# Reading a minibinder's interface with a DUF596 protein

The target is a DUF596 domain-containing protein from Pasteurella testudinis, or possibly one domain of it: MKKIKMDILAKSKGRTFIFLFNYFQQSYGCIEDNPRIKDLFLDFIVELMDKGELRLAYKGEYLIGSHREQVDTLKKAWPTHYNEDDPLFDIDNLWWYAYAPAGPVWIYENGDLIWECPA

The starting design is an 83-residue minibinder: SEEEAKASEKRLDDLATRGIRAVGAGNAEEAKKAMQEVIAELKIFKKLAKTPKNKDYVKGFIPIALRAGKKAGLSSEELKELQ

Co-folded model of the target and the binder:
């Protein structure tokens, strides 16, 4: 994994995906300027899952399926347009914070888990 | 302590989530209540945040809370308290 991605992971590990996405944008560009950042970010989540850094979960239950299939759940639910008057369409912050249909369970080398998925 | 900071961070996340979901559900009373509780809890977390990573959490959380607080109907004074 490249140095930039390792730095993003180190800053974000243990927290909700909004922090991971915010740091990702600082390195790879803002979603407002480059809508392709959404797919790049989802690919980053798959990479983290493949490397055993996190699993996806919702309300205390792990998602099932391949890593790509699980991340596709996020892709399908991620808003395609922004509406600042509706939290469901706030693609930068409030959607990831409150409405995303899955979140991370962070996995540490000693076997410890930190559950930051939606409750 | 770090345990206390983690517990406070969890409460902040839970409160902000409740506030944002209440905004989306049209429950203005619950939205405002939850975001007012975020104000109180953020003051606690700021005192507990000793590590750089916890201080970074505060910096990242404030913009989220301001956006959510505005949608929840917090006053200008209350919004200033989030900063």

The binder meets the target with helices 1 and 3. The site combines helical target residues, including Phe19, Tyr23, Leu94 and Tyr97, with loops carrying Arg15, Pro87, Asp90 and Glu116.

Every structure and outcome here is computed, with no affinity measurements behind it. Each round makes replacements in the template, the best binder so far, and is judged against it.

## Round 1: What do Glu9→Leu, Arg21→Val and Tyr57→Phe do?

Prediction: The variant binds far worse, and no reliable pose emerges. In the template, helix 1 uses Glu9 for a salt bridge to target Arg15 and Arg21 for a hydrogen bond to the target's Ala98 backbone. Tyr57, on helix 3, rests against target Arg15 and Phe19. Leucine and valine cannot form those polar links, a possible cause, though no replacement is tested alone.

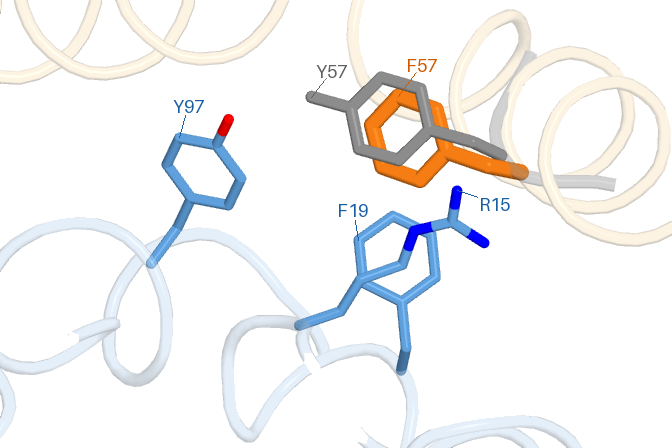
Tyr57→Phe overlaid on the template's pose near target Arg15, Phe19 and Tyr97, with the old side chain gray, the new one orange and target residues blue. These views use one predicted model apiece and draw its polar contacts as dashes; a bond that most other predictions lack is treated as absent in the text.

## Round 2: How do Glu9→Met, Ala16→Val and Thr17→Glu fare?

Prediction: These helix 1 replacements are expected to hurt greatly, and the binder's placement becomes uncertain. Methionine cannot keep Glu9's salt bridge. Valine may crowd target Tyr97, which Ala16 sits against, while glutamate adds charge where Thr17 only grazes target Tyr97 and Ala98.

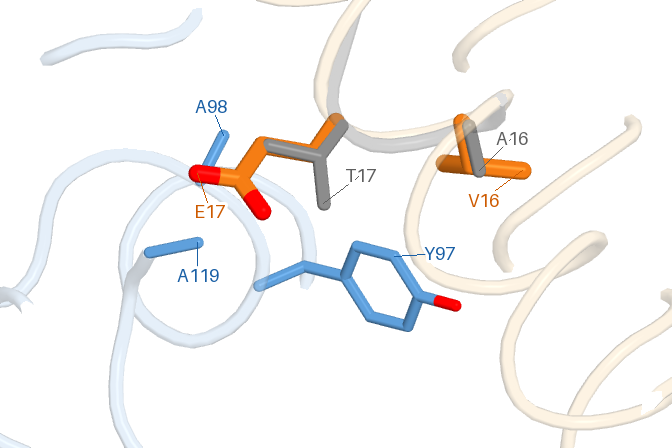
Thr17→Glu and Ala16→Val overlaid on the template's pose near target Tyr97 and Ala98.

## Round 3: What about Asp13→Asn, Lys53→Tyr and Tyr57→Phe?

Prediction: The calculation favors this combination, which becomes the template. On helix 1, Asn13 keeps aspartate's hydrogen bond and packing with target Tyr97, without placing a negative charge near target Glu116. On helix 3, Tyr53 loses lysine's bond to the target's Ala10 backbone but still holds target Lys13 and Arg15. Phe57 packs as tyrosine did.

Removing like charges near Glu116 and Arg15 may explain the gain, but the credit cannot be divided.

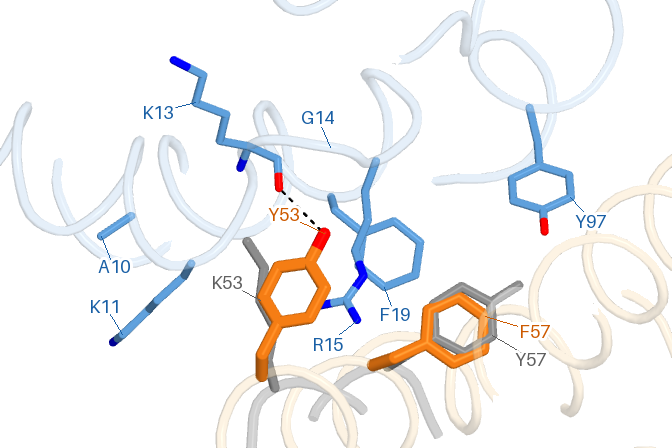
Lys53→Tyr and Tyr57→Phe with target Ala10, Lys13, Arg15 and Phe19.

## Round 4: Where do Tyr53→Arg, Asp56→Glu and Phe57→Tyr lead?

Prediction: Affinity is lower with these helix 3 replacements. Arg53 keeps tyrosine's contacts but brings positive charge close to target Arg15. Glu56 reaches target Tyr23, which aspartate only brushed, and Tyr57 packs like phenylalanine. Repulsion is a plausible, unisolated cause.

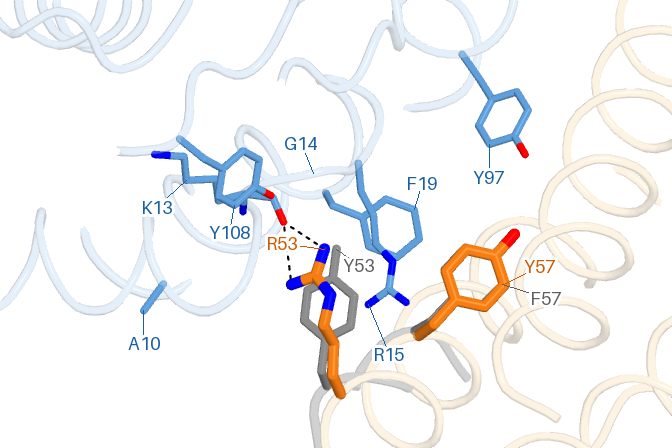
Tyr53→Arg and Phe57→Tyr with target Lys13, Arg15 and Phe19.

## Round 5: What follows from Leu12→Val, Asn13→Thr and Arg21→Gln?

Prediction: This helix 1 variant binds worse. Val12 loses leucine's faint contact with target Tyr97, and Thr13 stops packing on that ring, bonding to it only through the binder's backbone. Gln21 preserves the bond to target Ala98, so suspicion falls on the looser hold around Tyr97.

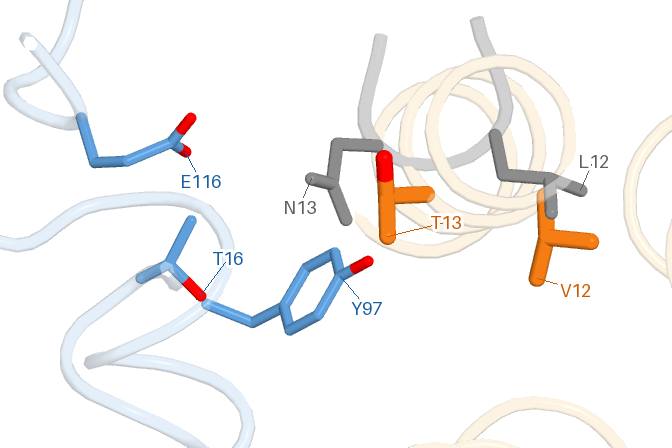
Asn13→Thr and Leu12→Val with target Thr16, Tyr97 and Glu116.

## Round 6: What does Phe57→Val change?

Prediction: Affinity is much lower. Valine still touches target Arg15 and Phe19 from helix 3, but binder Tyr53 loses its backbone bond to Arg15, and binder Lys71 its salt bridge to target Asp90. A small branched side chain probably cannot supply the broad surface of an aromatic ring.

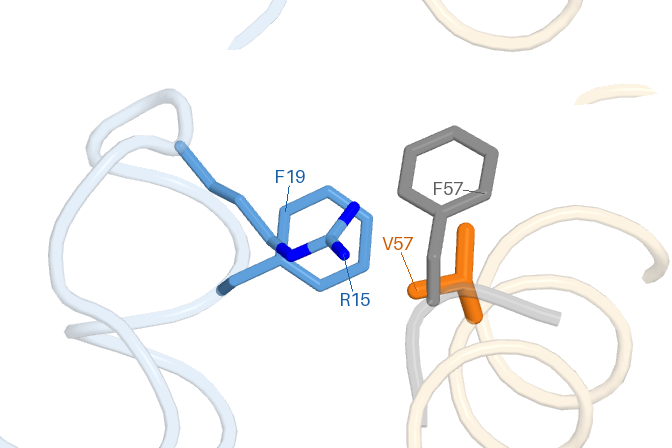
Phe57→Val with target Arg15 and Phe19.

## Round 7: How do Lys6→Leu, Glu9→Gln and Ala16→Lys compare?

Prediction: The calculation strongly disfavors this helix 1 trio and finds no dependable pose. Lys6 only skims target Ile114 in this template. Glutamine removes Glu9's charge opposite target Arg15, and lysine puts a long, charged chain where Ala16 meets target Tyr97. Either could be disruptive.

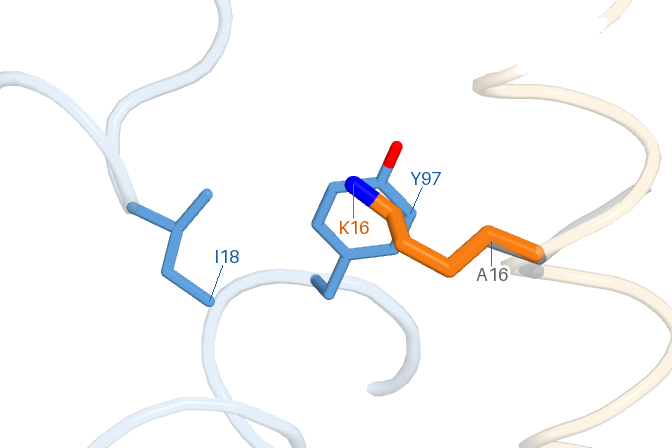
Ala16→Lys overlaid on the template's pose near target Ile18 and Tyr97.

## Round 8: What happens with Gly60→Ile?

Prediction: The replacement is expected to help, and it joins the template. Glycine on helix 3 hardly reaches target Phe19, whereas isoleucine packs against target Phe19, Asn22 and Tyr23. It probably fills an empty space with nonpolar surface, and may also steady the helix.

Nearby, binder Asn54 and Asp56 gain hydrogen bonds to target Arg15 and Tyr23, although binder Arg67 and Lys71 lose some contact with target Asp90.

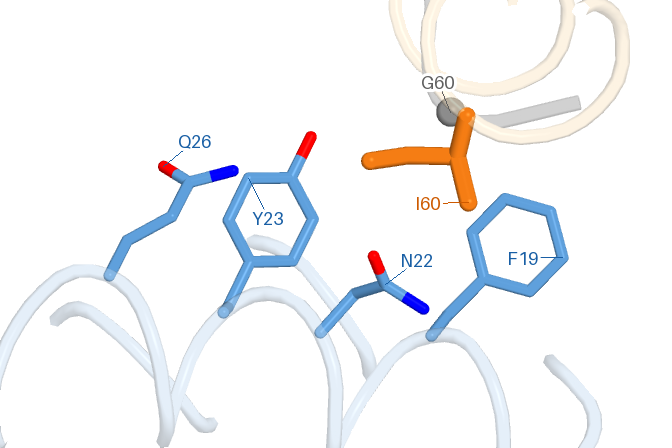
Gly60→Ile with target Phe19, Asn22, Tyr23 and Gln26.

## Round 9: How does Ile20→Val fare?

Prediction: Affinity is about the same, so the template stays. The shorter helix 1 side chain loses target Tyr97 but keeps target Pro87, Leu94 and Ala98. That remaining nonpolar packing appears sufficient.

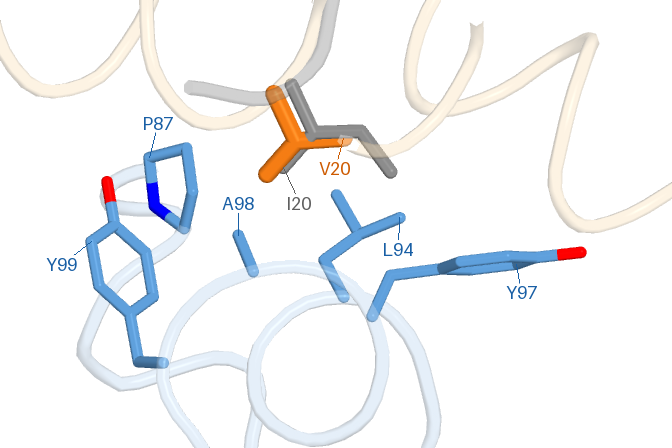
Ile20→Val with target Pro87, Leu94, Tyr97 and Ala98.

## Round 10: What does Asn13→Val do?

Prediction: The design binds worse. Valine still leans on target Tyr97 from helix 1 but cannot make asparagine's hydrogen bond, and binder Asn54 loses its bond to target Arg15. Packing alone seems insufficient at position 13.

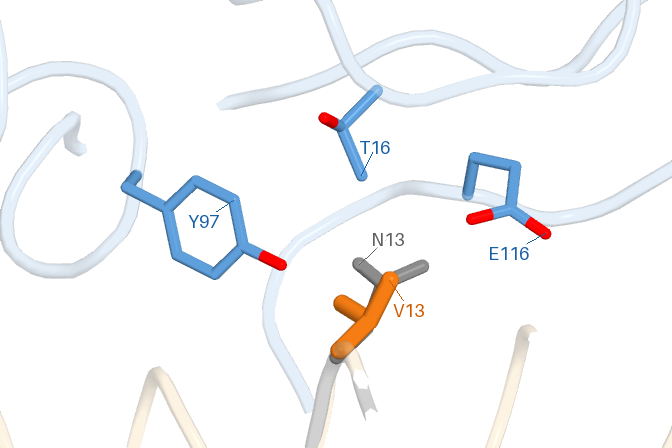
Asn13→Val with target Thr16, Tyr97 and Glu116.

## Round 11: What comes of Asn13→Gln, Arg21→Asn and Val23→Phe?

Prediction: These helix 1 replacements are expected to hurt badly. Gln13 touches target Tyr97 without the hydrogen bond, Asn21 bonds to target Tyr99 instead of Ala98, and Phe23 extends beyond target Pro87 to Leu88. Binder Ile20 and Ile64 both leave Tyr97, suggesting that the combination shifts the interface.

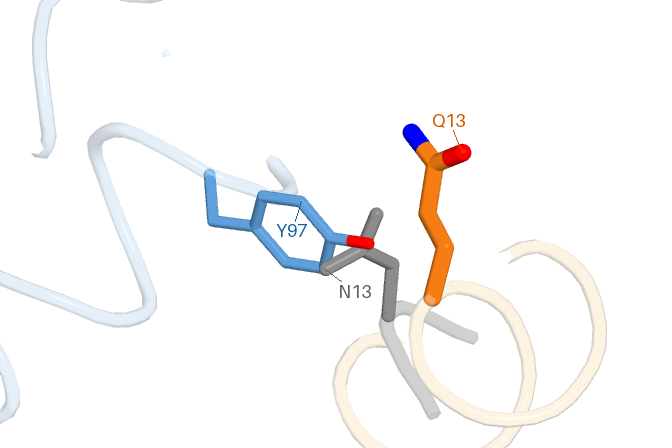
Asn13→Gln beside target Tyr97, with the old binder overlaid on the new pose.

## Round 12: What is the effect of Lys6→Arg?

Prediction: Binding is essentially unchanged, and lysine stays. In the current template, this helix 1 lysine bonds to the target's Gly14 backbone and forms a salt bridge with target Glu116. Arginine loses both and approaches positively charged target Arg15. The contacts do not explain why this costs so little.

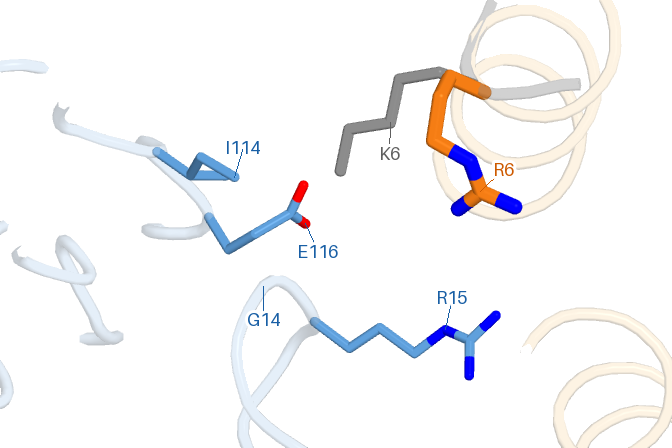
Lys6→Arg with target Gly14, Arg15 and Glu116.

## Round 13: What about Lys6→Tyr?

Prediction: Affinity holds roughly level, leaving the template as it is. Tyrosine trades lysine's contacts for a hydrogen bond to target Glu116. Binder Lys10 takes over the salt bridge and bonds to the target's Trp115 backbone, which may compensate.

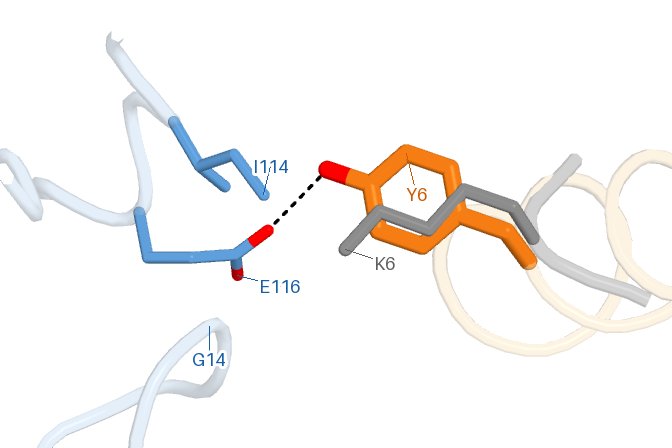
Lys6→Tyr with target Gly14, Ile114 and Glu116.

## Round 14: How do Thr17→Ser, Arg21→Lys and Asp56→Glu compare?

Prediction: The calculation has no clear preference, so none is kept. On helix 1, Ser17 gains a bond to the target's Tyr97 backbone, while Lys21 touches target Ala98 instead of bonding to it. On helix 3, Glu56 keeps the bond to target Tyr23, but Asn54 lets go of target Arg15. Gains and losses may cancel.

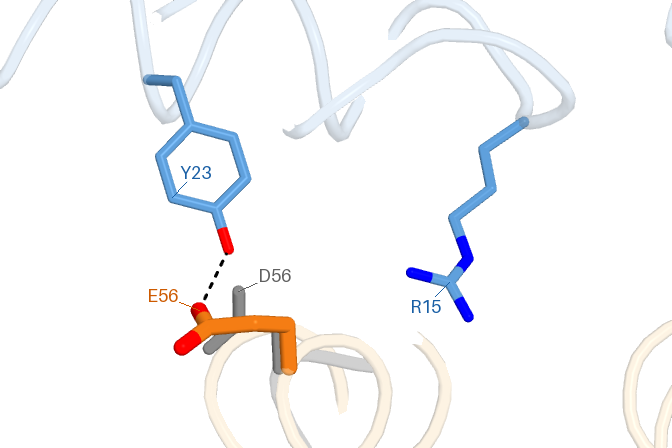
Asp56→Glu with target Arg15 and Tyr23.

## Round 15: Where does Asn13→Leu lead?

Prediction: Leucine is disfavored by the calculation. Like valine, it packs on target Tyr97 without a hydrogen bond. Binder Asp14 bonds to Tyr97 instead, but Ala16 and Ile20 on the same helix lose contact with that ring. Asparagine's compact, polar shape seems to fit better.

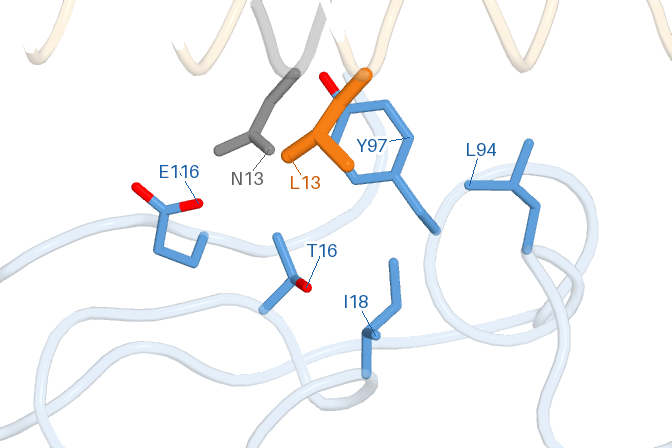
Asn13→Leu with target Thr16, Leu94, Tyr97 and Glu116.

## Round 16: What do Ile20→Leu, Phe57→Trp and Arg67→Tyr do?

Prediction: The variant binds far worse. On helix 1, Leu20 and neighboring Val23 lose target Pro87. On helix 3, the bulkier Trp57 still meets target Arg15 and Phe19, while Tyr67 packs on target Leu94, abandoning arginine's hydrogen bond to target Tyr82 and salt bridge to target Asp90. Losing these loop contacts may matter, but no replacement can be singled out.

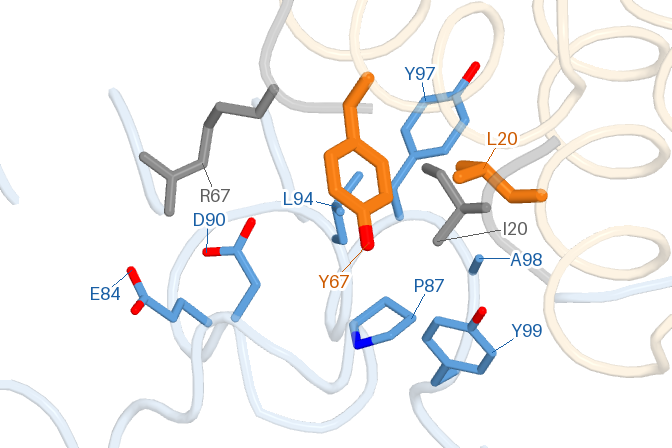
Ile20→Leu and Arg67→Tyr with target Pro87, Asp90, Leu94 and Tyr97.

## The final design

The best design comes from round 8 and carries Asp13→Asn, Lys53→Tyr, Tyr57→Phe and Gly60→Ile. It is predicted to bind far better than the start, with a confidently modelled interface.

Final sequence: SEEEAKASEKRLNDLATRGIRAVGAGNAEEAKKAMQEVIAELKIFKKLAKTPYNKDFVKIFIPIALRAGKKAGLSSEELKELQ

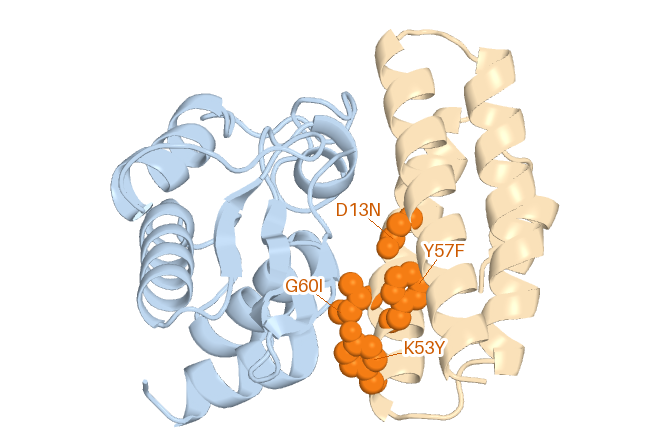
The final complex, with the target pale blue, the binder pale orange and side chains that differ from the start as orange spheres.

## What this target wants

The predictions favor a binder that surrounds target Tyr97, using Ala16, Ile20, Phe61 and Ile64 for nonpolar packing and Asn13 for a neutral hydrogen bond. Valine is tolerated at position 20, but valine and leucine are disfavored at 13.

Against target Phe19, they favor phenylalanine over valine at binder position 57 and isoleucine over glycine at 60. Both single replacements point to a need for well-fitted nonpolar bulk.

Evidence on charge is less direct, because it comes mainly from combined replacements. The favored design pairs binder Glu9 with target Arg15 and binder Arg67 with target Asp90, and keeps positions 13 and 53 uncharged. Position 6 accepts lysine, arginine or tyrosine. The predictions lean against removing Glu9's charge, enlarging Ala16, or placing like charges at 13 and 53 beside the target's Glu116 and Arg15.